Interviewer: The target is HxsD, a His-Xaa-Ser system protein from Vibrio: MCICNEEVEFDSRIFSKEAVLKACYDAALLATYEVRMTDGQIIVTFSPKSRDIASSDICDQIKTSVIDYQLREKIFEQTHNLKETLVKAALNEAGIK

The starting nanobody, numbered sequentially like the target, is: QVQLQESGGGVVGPGGSLRLACAFSGRTFDIINVAWFRQTPGEERDFVAAIFMRTGKASYGDFVEGRFTITRDNAKNTVNLQMNFLKPEDTADYYCAAALRPYSSSDNVYWGQGTQVTVSS

Computed backbone of the complex, before any changes:
């Protein structure tokens, strides 16, 4: 089936390329995709694998998934940073003197 | 990884009904899309129906014409395809497939073995 391409953009200052790629993998059963970077934007071009799969449903899933993956990354970073801070504090307590 | 098992295929007369089921085991929480495809010998697989597991939204192939309904049962880890008003041209092998969240660059789409549907003339 021949399907028209759709495009969605993400600000690379807000969203990581990894979050966008994971969201694209979520849609891999139902769509083909390409990801490229240009001028501070992450651009996803996708085509549904069948004309009967609504492009808007795929787009909505990608956008929602990008937000979910970005939040997971932020939570991971916050947890990791806290862990590092606590380790550094413990080492300072042990190593001062 | 996830394992998929189809069931519910069989032989019916024109106008009859069948209910296909796709049962999942393994990493079922990570399943994000489930779809049914069908294939006749020597042909490419045709899209039948899909469900977005996060939202419950469904999509159907044009040939379905309102005759099939895809539903999910999260408690039973199944996705079902209710097929009504079956026609001889619906005769095919029916396959379910699931897409999982990728954790690496490995395959994230899993297929069942298929179940035969035959609509006798």
């Amino acid at each position: 089936m021949c399907i028209c391409n759709e495009e969605v953009e993400f600000d690379s200052r807000i969203f990581s390329k990894e979050a966008v790629l994971k969201a694209c993998y979520d849609a891999a059963l139902l769509a083909t995709y390409e990801v490229r970077m240009t001028d501070g934007q992450i651009i996803v071009t996708f085509s549904p694998k069948s004309r009967d799969i609504a492009s808007s449903d795929i787009c909505d899933q990608i956008k929602t998934s990008v937000i979910d993956y970005q939040l997971r990354e932020k939570i991971f970073e916050q947890t990791h940073n806290l862990k590092e801070t606590l380790v550094k504090a413990a080492l300072n307590e042990a190593g001062i003197k | 990884q996830v394992q998929l098992q189809e069931s519910g295929g069989g032989v019916v007369g024109p106008g009859g009904s069948l209910r296909l089921a796709c049962a999942f085991s393994g990493r079922t929480f990570d399943i994000i899309n489930v779809a049914w495809f069908r294939q006749t010998p020597g042909e490419e697989r045709d899209f039948v129906a899909a469900i977005f597991m996060r939202t419950g939204k469904a999509s159907y192939g044009d040939f379905v014409e309102g005759r099939f309904t895809i539903t999910r049962d999260n408690a039973k880890n199944t996705v079902n395809l209710q097929m009504n008003f079956l026609k001889p041209e619906d005769t095919a092998d029916y396959y379910c497939a699931a897409a999982l969240r990728p954790y690496s660059s490995s395959d994230n789409v899993y297929w069942g073995q298929g179940t035969q549907v035959t609509v006798s003339s």

All structures and binding outcomes here are computed predictions, not measurements.

The binder's N33, in CDR1, rests against target L30 and hydrogen-bonds to Q61. Would N33R likely compromise the binder's hold?

Designer: Yes, the predicted hold weakens. No reliable bound structure emerges, but arginine may be too long for the space asparagine fills. The starting design remains our reference, the best so far.

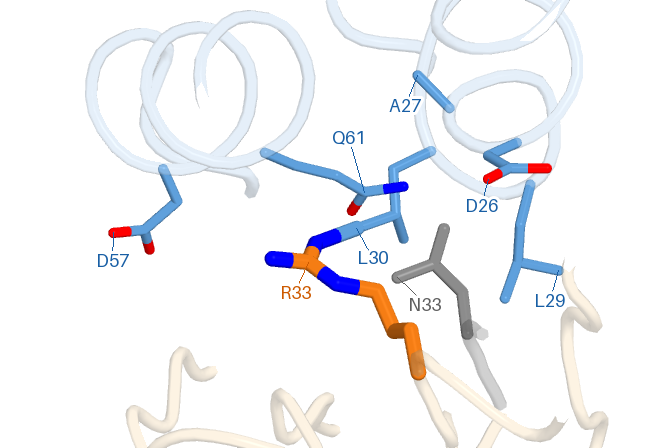
N33R near target D26, A27, L29, L30, D57 and Q61, with the old side chain gray, the new one orange and target residues blue. These views use one predicted model apiece and draw its polar contacts as dashes; some don't hold up in repeat predictions, and the text doesn't count them.

Interviewer: In CDR2, S59 touches I53 on a target loop. Is S59Y harmful or helpful to the complex?

Designer: Helpful, by prediction, so it joins the reference. Tyrosine keeps the I53 contact, reaches target L30 and D57, and hydrogen-bonds to D57. Nearby framework residues also gain contacts with the loop. The ring probably covers nonpolar surface that serine cannot reach.

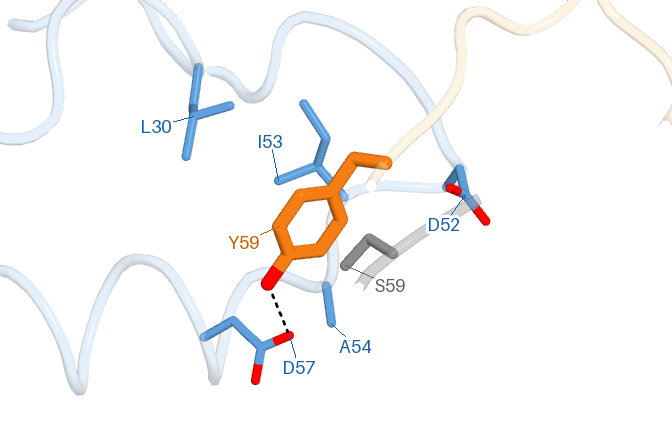
S59Y beside target L30, D52, I53, A54 and D57.

Interviewer: N108, in CDR3, lies against target Y25. Is N108Y expected to enhance or reduce affinity?

Designer: It is expected to reduce it sharply. The binder can no longer be placed with confidence, so the cause is uncertain, though there may be no room for a second ring beside Y25.

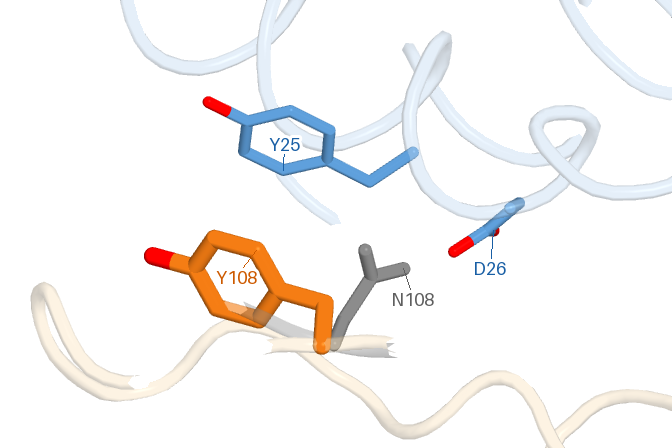
N108Y beside target Y25 and D26.

Interviewer: A99, also in CDR3, touches target L29. Relative to the reference, is A99K a tighter or a looser binder?

Designer: Looser, as modelled, with no dependable structure to inspect. A long, charged lysine plausibly fits poorly where a methyl group meets a leucine, so alanine stays.

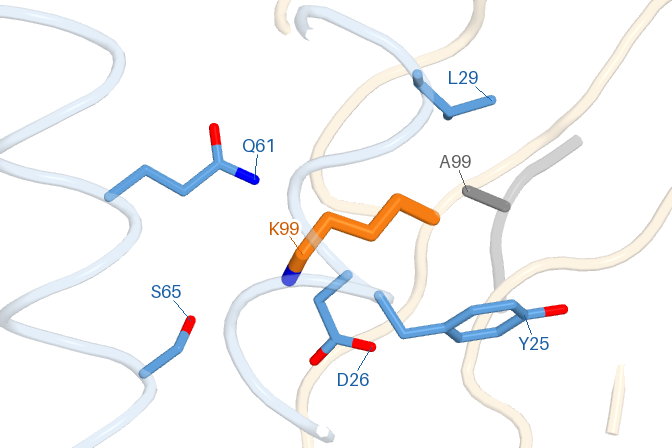
A99K among target Y25, D26, L29, Q61 and S65.

Interviewer: The binder's K57 forms a salt bridge with target D57, Y59 contacts target L30, I53 and D57, and P102 in CDR3 meets target K22, Y25 and Y69. Would K57V+Y59L+P102D likely compromise the hold?

Designer: Yes, the predicted loss is severe, and no clear binding arrangement emerges. Valine cannot form the salt bridge, leucine lacks tyrosine's hydroxyl, and aspartate brings a charge near two aromatic rings. Any of these could matter, but this design cannot separate them.

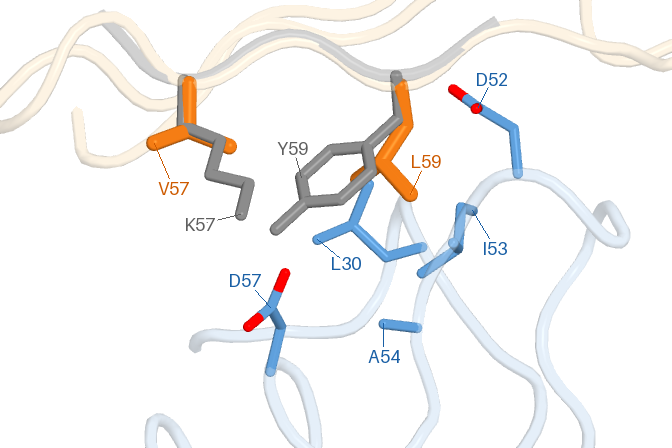
Y59L and K57V, overlaid on the reference pose, with target L30, D52, I53, A54 and D57.

Interviewer: I32, in CDR1, touches target D26, while the binder's K57 and Y59 still engage target D57. Does I32L+K57R+Y59S harm or help the complex?

Designer: It is predicted to harm it. L32 contacts target Q61 instead, and R57 keeps the salt bridge. S59 touches target I53 and hydrogen-bonds to the D52 backbone, but gives up L30 and D57. Undoing the earlier tyrosine gain is a likely cause, although the other mutations may contribute.

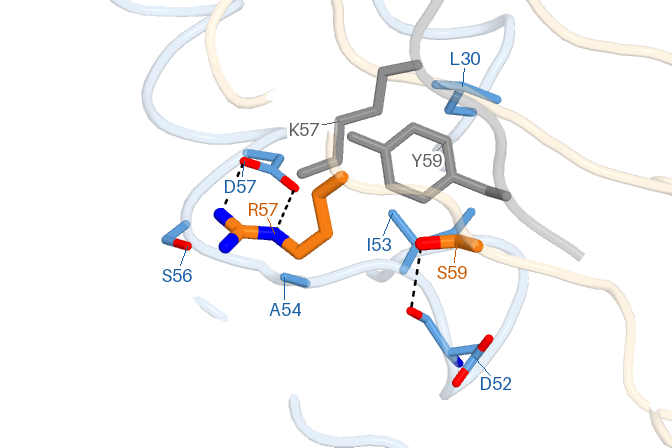
Y59S and K57R near target L30, D52, I53, A54, S56 and D57.

Interviewer: Back in CDR3, P102 sits against target K22, Y25 and Y69. Should we expect P102F to raise or lower affinity?

Designer: We should expect a rise, and the reference now carries S59Y+P102F. Phenylalanine contacts K22 and Y69, its backbone hydrogen-bonds to Y69, and the binder's N108 gains a hydrogen bond to target D26. The ring may suit this aromatic patch, and removing proline may also let the backbone settle more favorably.

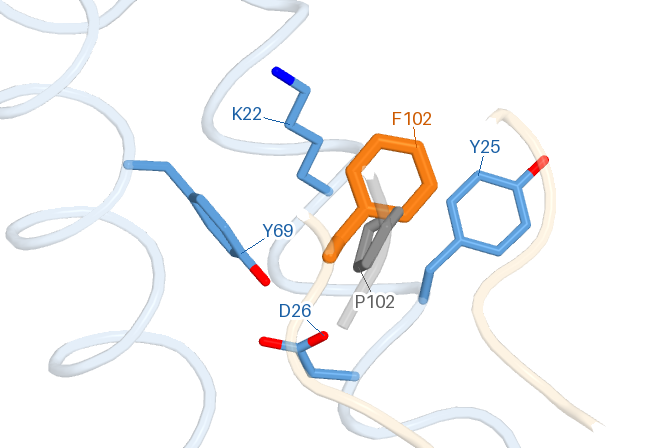
P102F among target K22, Y25, D26 and Y69.

Interviewer: F52, in CDR2, leans on target L30. Does F52Y bind more tightly or more loosely than the reference?

Designer: More tightly, according to the prediction, so it is carried forward. Y52 lies against target Q61, and the binder's N33 gains a hydrogen bond to that same glutamine, although its Y103 loses contact with target R72. The added hydroxyl may favor a ring position that suits this polar neighbor.

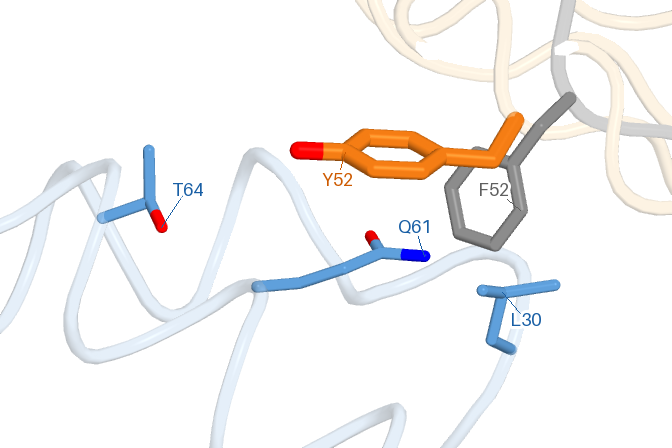
F52Y beside target L30, Q61 and T64.

Interviewer: With Y52 now resting on target Q61, would Y52K likely weaken the hold?

Designer: Yes, a weaker hold is predicted. Lysine only grazes target L30, D57 and Q61, and the bond from binder N33 to Q61 disappears. CDR3 gains hydrogen bonds, but they apparently cannot offset trading a broad ring for a flexible chain.

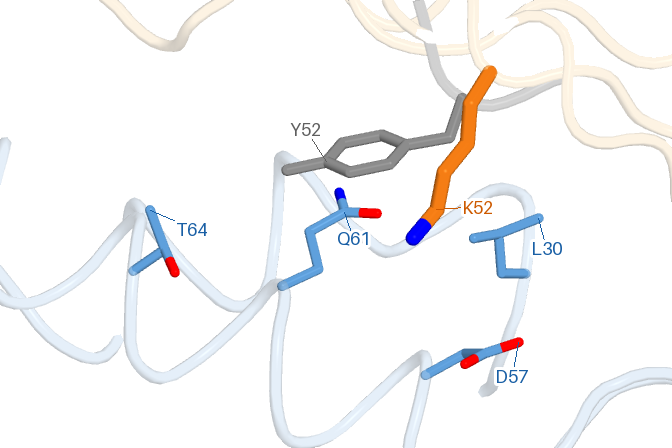
Y52K near target L30, D57, Q61 and T64.

Interviewer: Y52 meets target Q61, K57 pairs with target D57, and F102 covers target K22, Y25 and Y69. Is Y52M+K57R+F102L harmful or helpful?

Designer: Very harmful, as computed. R57 keeps the salt bridge and L102 keeps the same partners, but M52 hardly reaches target L30 or Q61. The binder's N33 loses its contacts with both, and its Y59 loses L30. That points toward position 52, without isolating it.

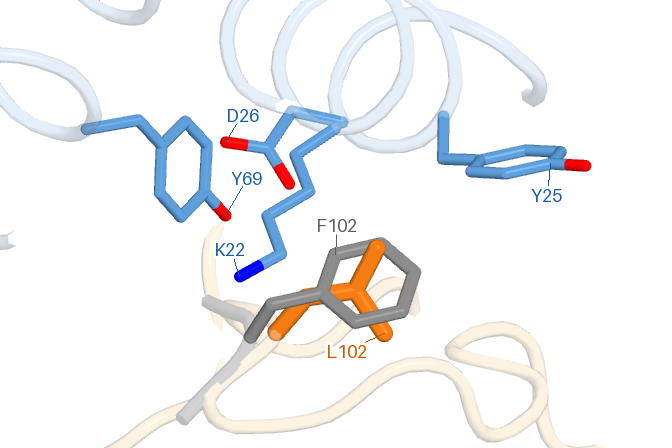
F102L among target K22, Y25, D26 and Y69.

Interviewer: A35, in CDR1, touches target L29. Is A35I expected to be affinity-enhancing or affinity-reducing?

Designer: Expected to be strongly reducing, and no trustworthy complex is modelled. Isoleucine is chemically compatible with leucine, so the likelier problem is size: alanine may already fill the available space.

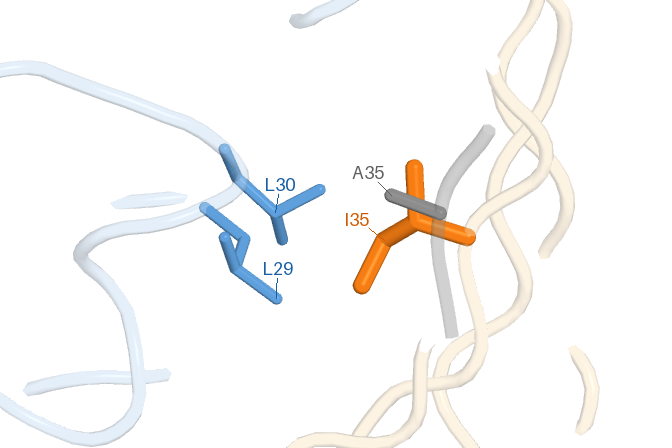
A35I beside target L29 and L30.

Interviewer: The reference still has Y52 against target Q61. Is Y52T a tighter or a looser binder?

Designer: Looser, by prediction. Threonine makes only marginal contact with Q61, and the binder's Y59 loses target L30. The bond from binder N33 to Q61 survives here, which suggests that it is not sufficient without the ring's own packing.

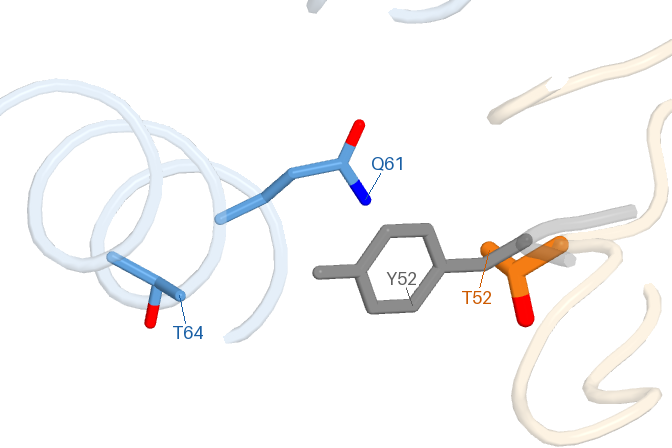
Y52T beside target Q61 and T64.

Interviewer: In CDR3, A98 only brushes target L29, Y103 skims target R72, and V109 lightly touches target Y25 and L29. Would A98V+Y103V+V109I likely compromise the hold?

Designer: Unlikely; the hold is predicted to tighten, and all three enter the reference. I109 sits properly against L29, V98 still only brushes it, and V103 has no lasting target contact. The binder's A50 also gains contact with target L30. Better coverage of the two leucines may explain the gain, but no single mutation can take the credit.

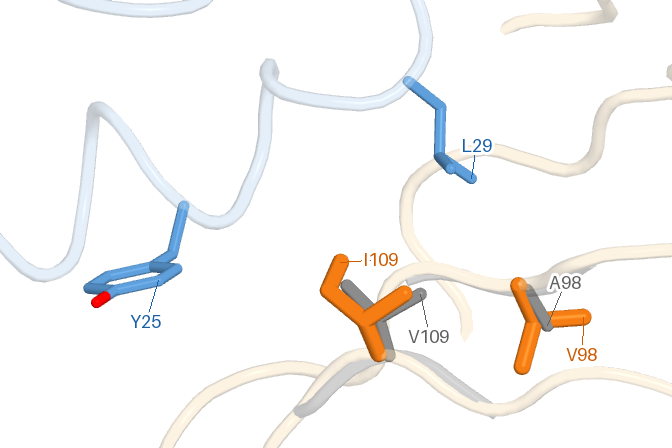
V109I and A98V near target Y25 and L29.

Interviewer: In this reference, Y52 still lies on target Q61. Is the reversion Y52F harmful or helpful?

Designer: It is predicted to be very harmful. Phenylalanine touches target L30 and Q61, yet the binder's N33 loses its contacts with both, and its R54 leaves target T64. Since only a hydroxyl is removed, I infer that this group helps position the ring and its neighbors.

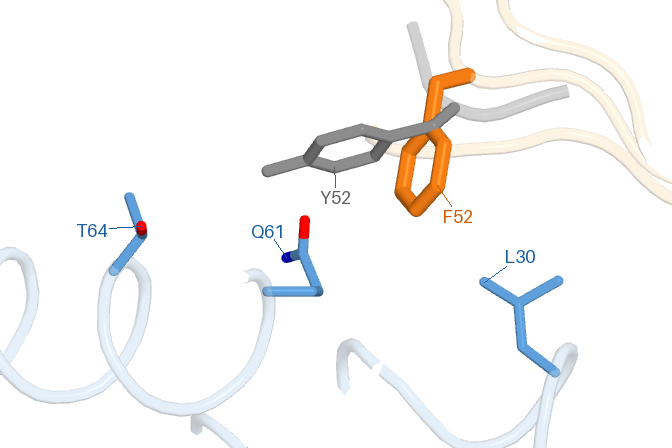
Y52F beside target L30, Q61 and T64.

Interviewer: N33 itself now touches target L30 and hydrogen-bonds to Q61 and the D26 backbone. Is N33L expected to enhance or reduce affinity?

Designer: A large reduction is expected. Leucine keeps the L30 contact but makes neither hydrogen bond, and the salt bridge from binder K57 to target D57 is among the other losses. Together with N33R, this suggests the site needs a side chain that is both compact and polar.

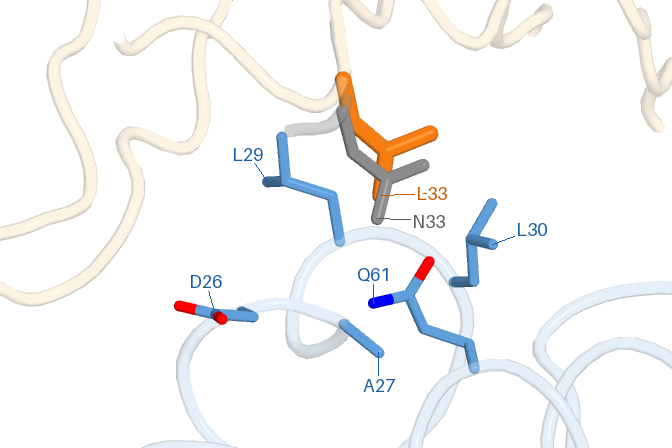
N33L among target D26, A27, L29, L30 and Q61.

Interviewer: V98, in CDR3, makes only glancing contact with target L29. Is V98D tighter or looser than the reference?

Designer: Far looser, as modelled. Aspartate touches L29 just as lightly, so its direct contact does not explain the result. Elsewhere, binder A50, R54 and A99 lose target L30, T64 and D26, respectively. A charge at the base of CDR3 might disturb the shape of the binding surface.

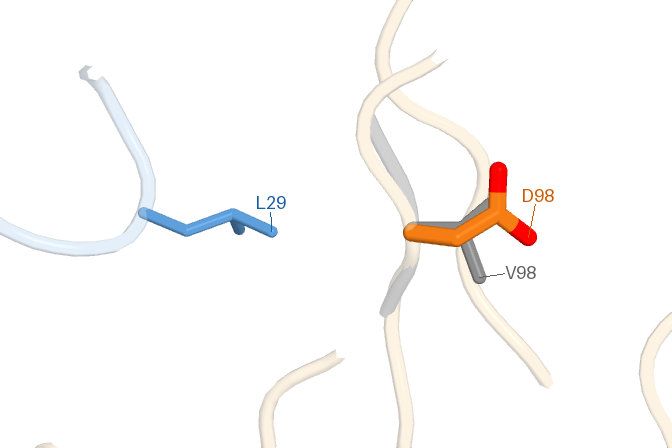
V98D near target L29, with the reference binder overlaid on the variant's pose.

Interviewer: Which design comes out best overall?

Designer: The one carrying F52Y+S59Y+A98V+P102F+Y103V+V109I. It is predicted to bind far better than the starting nanobody, with a confidently modelled interface. Its sequence is: QVQLQESGGGVVGPGGSLRLACAFSGRTFDIINVAWFRQTPGEERDFVAAIYMRTGKAYYGDFVEGRFTITRDNAKNTVNLQMNFLKPEDTADYYCAVALRFVSSSDNIYWGQGTQVTVSS

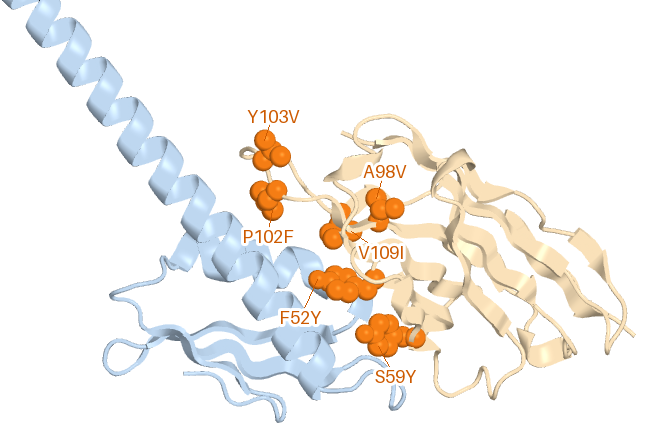
The final complex, with the target pale blue, the binder pale orange and side chains that differ from the start as orange spheres.

Interviewer: What does this target want from a binder?

Designer: The predictions favor a close nonpolar fit around target L29 and L30. The binder's A35, F37, A97, A99 and I109 surround L29, with small side chains preferred at 35 and 99, while its A50 and Y59 cover L30.

They also favor well-placed polar groups beside that patch: the binder's N33 hydrogen-bonding to target D26 and Q61, its Y52 against Q61, and its Y59 spanning target I53 and D57. A positive side chain at binder position 57 pairs with D57, and phenylalanine at 102 suits target K22, Y25 and Y69. The binder's framework contributes too, with F47, Y60 and D62 holding the target loop from K49 to I53.

The predictions argue against bulky replacements at binder positions 35, 99 and 108, arginine or leucine at 33, a negative charge at 98, and giving up either the ring or the hydroxyl of Y52.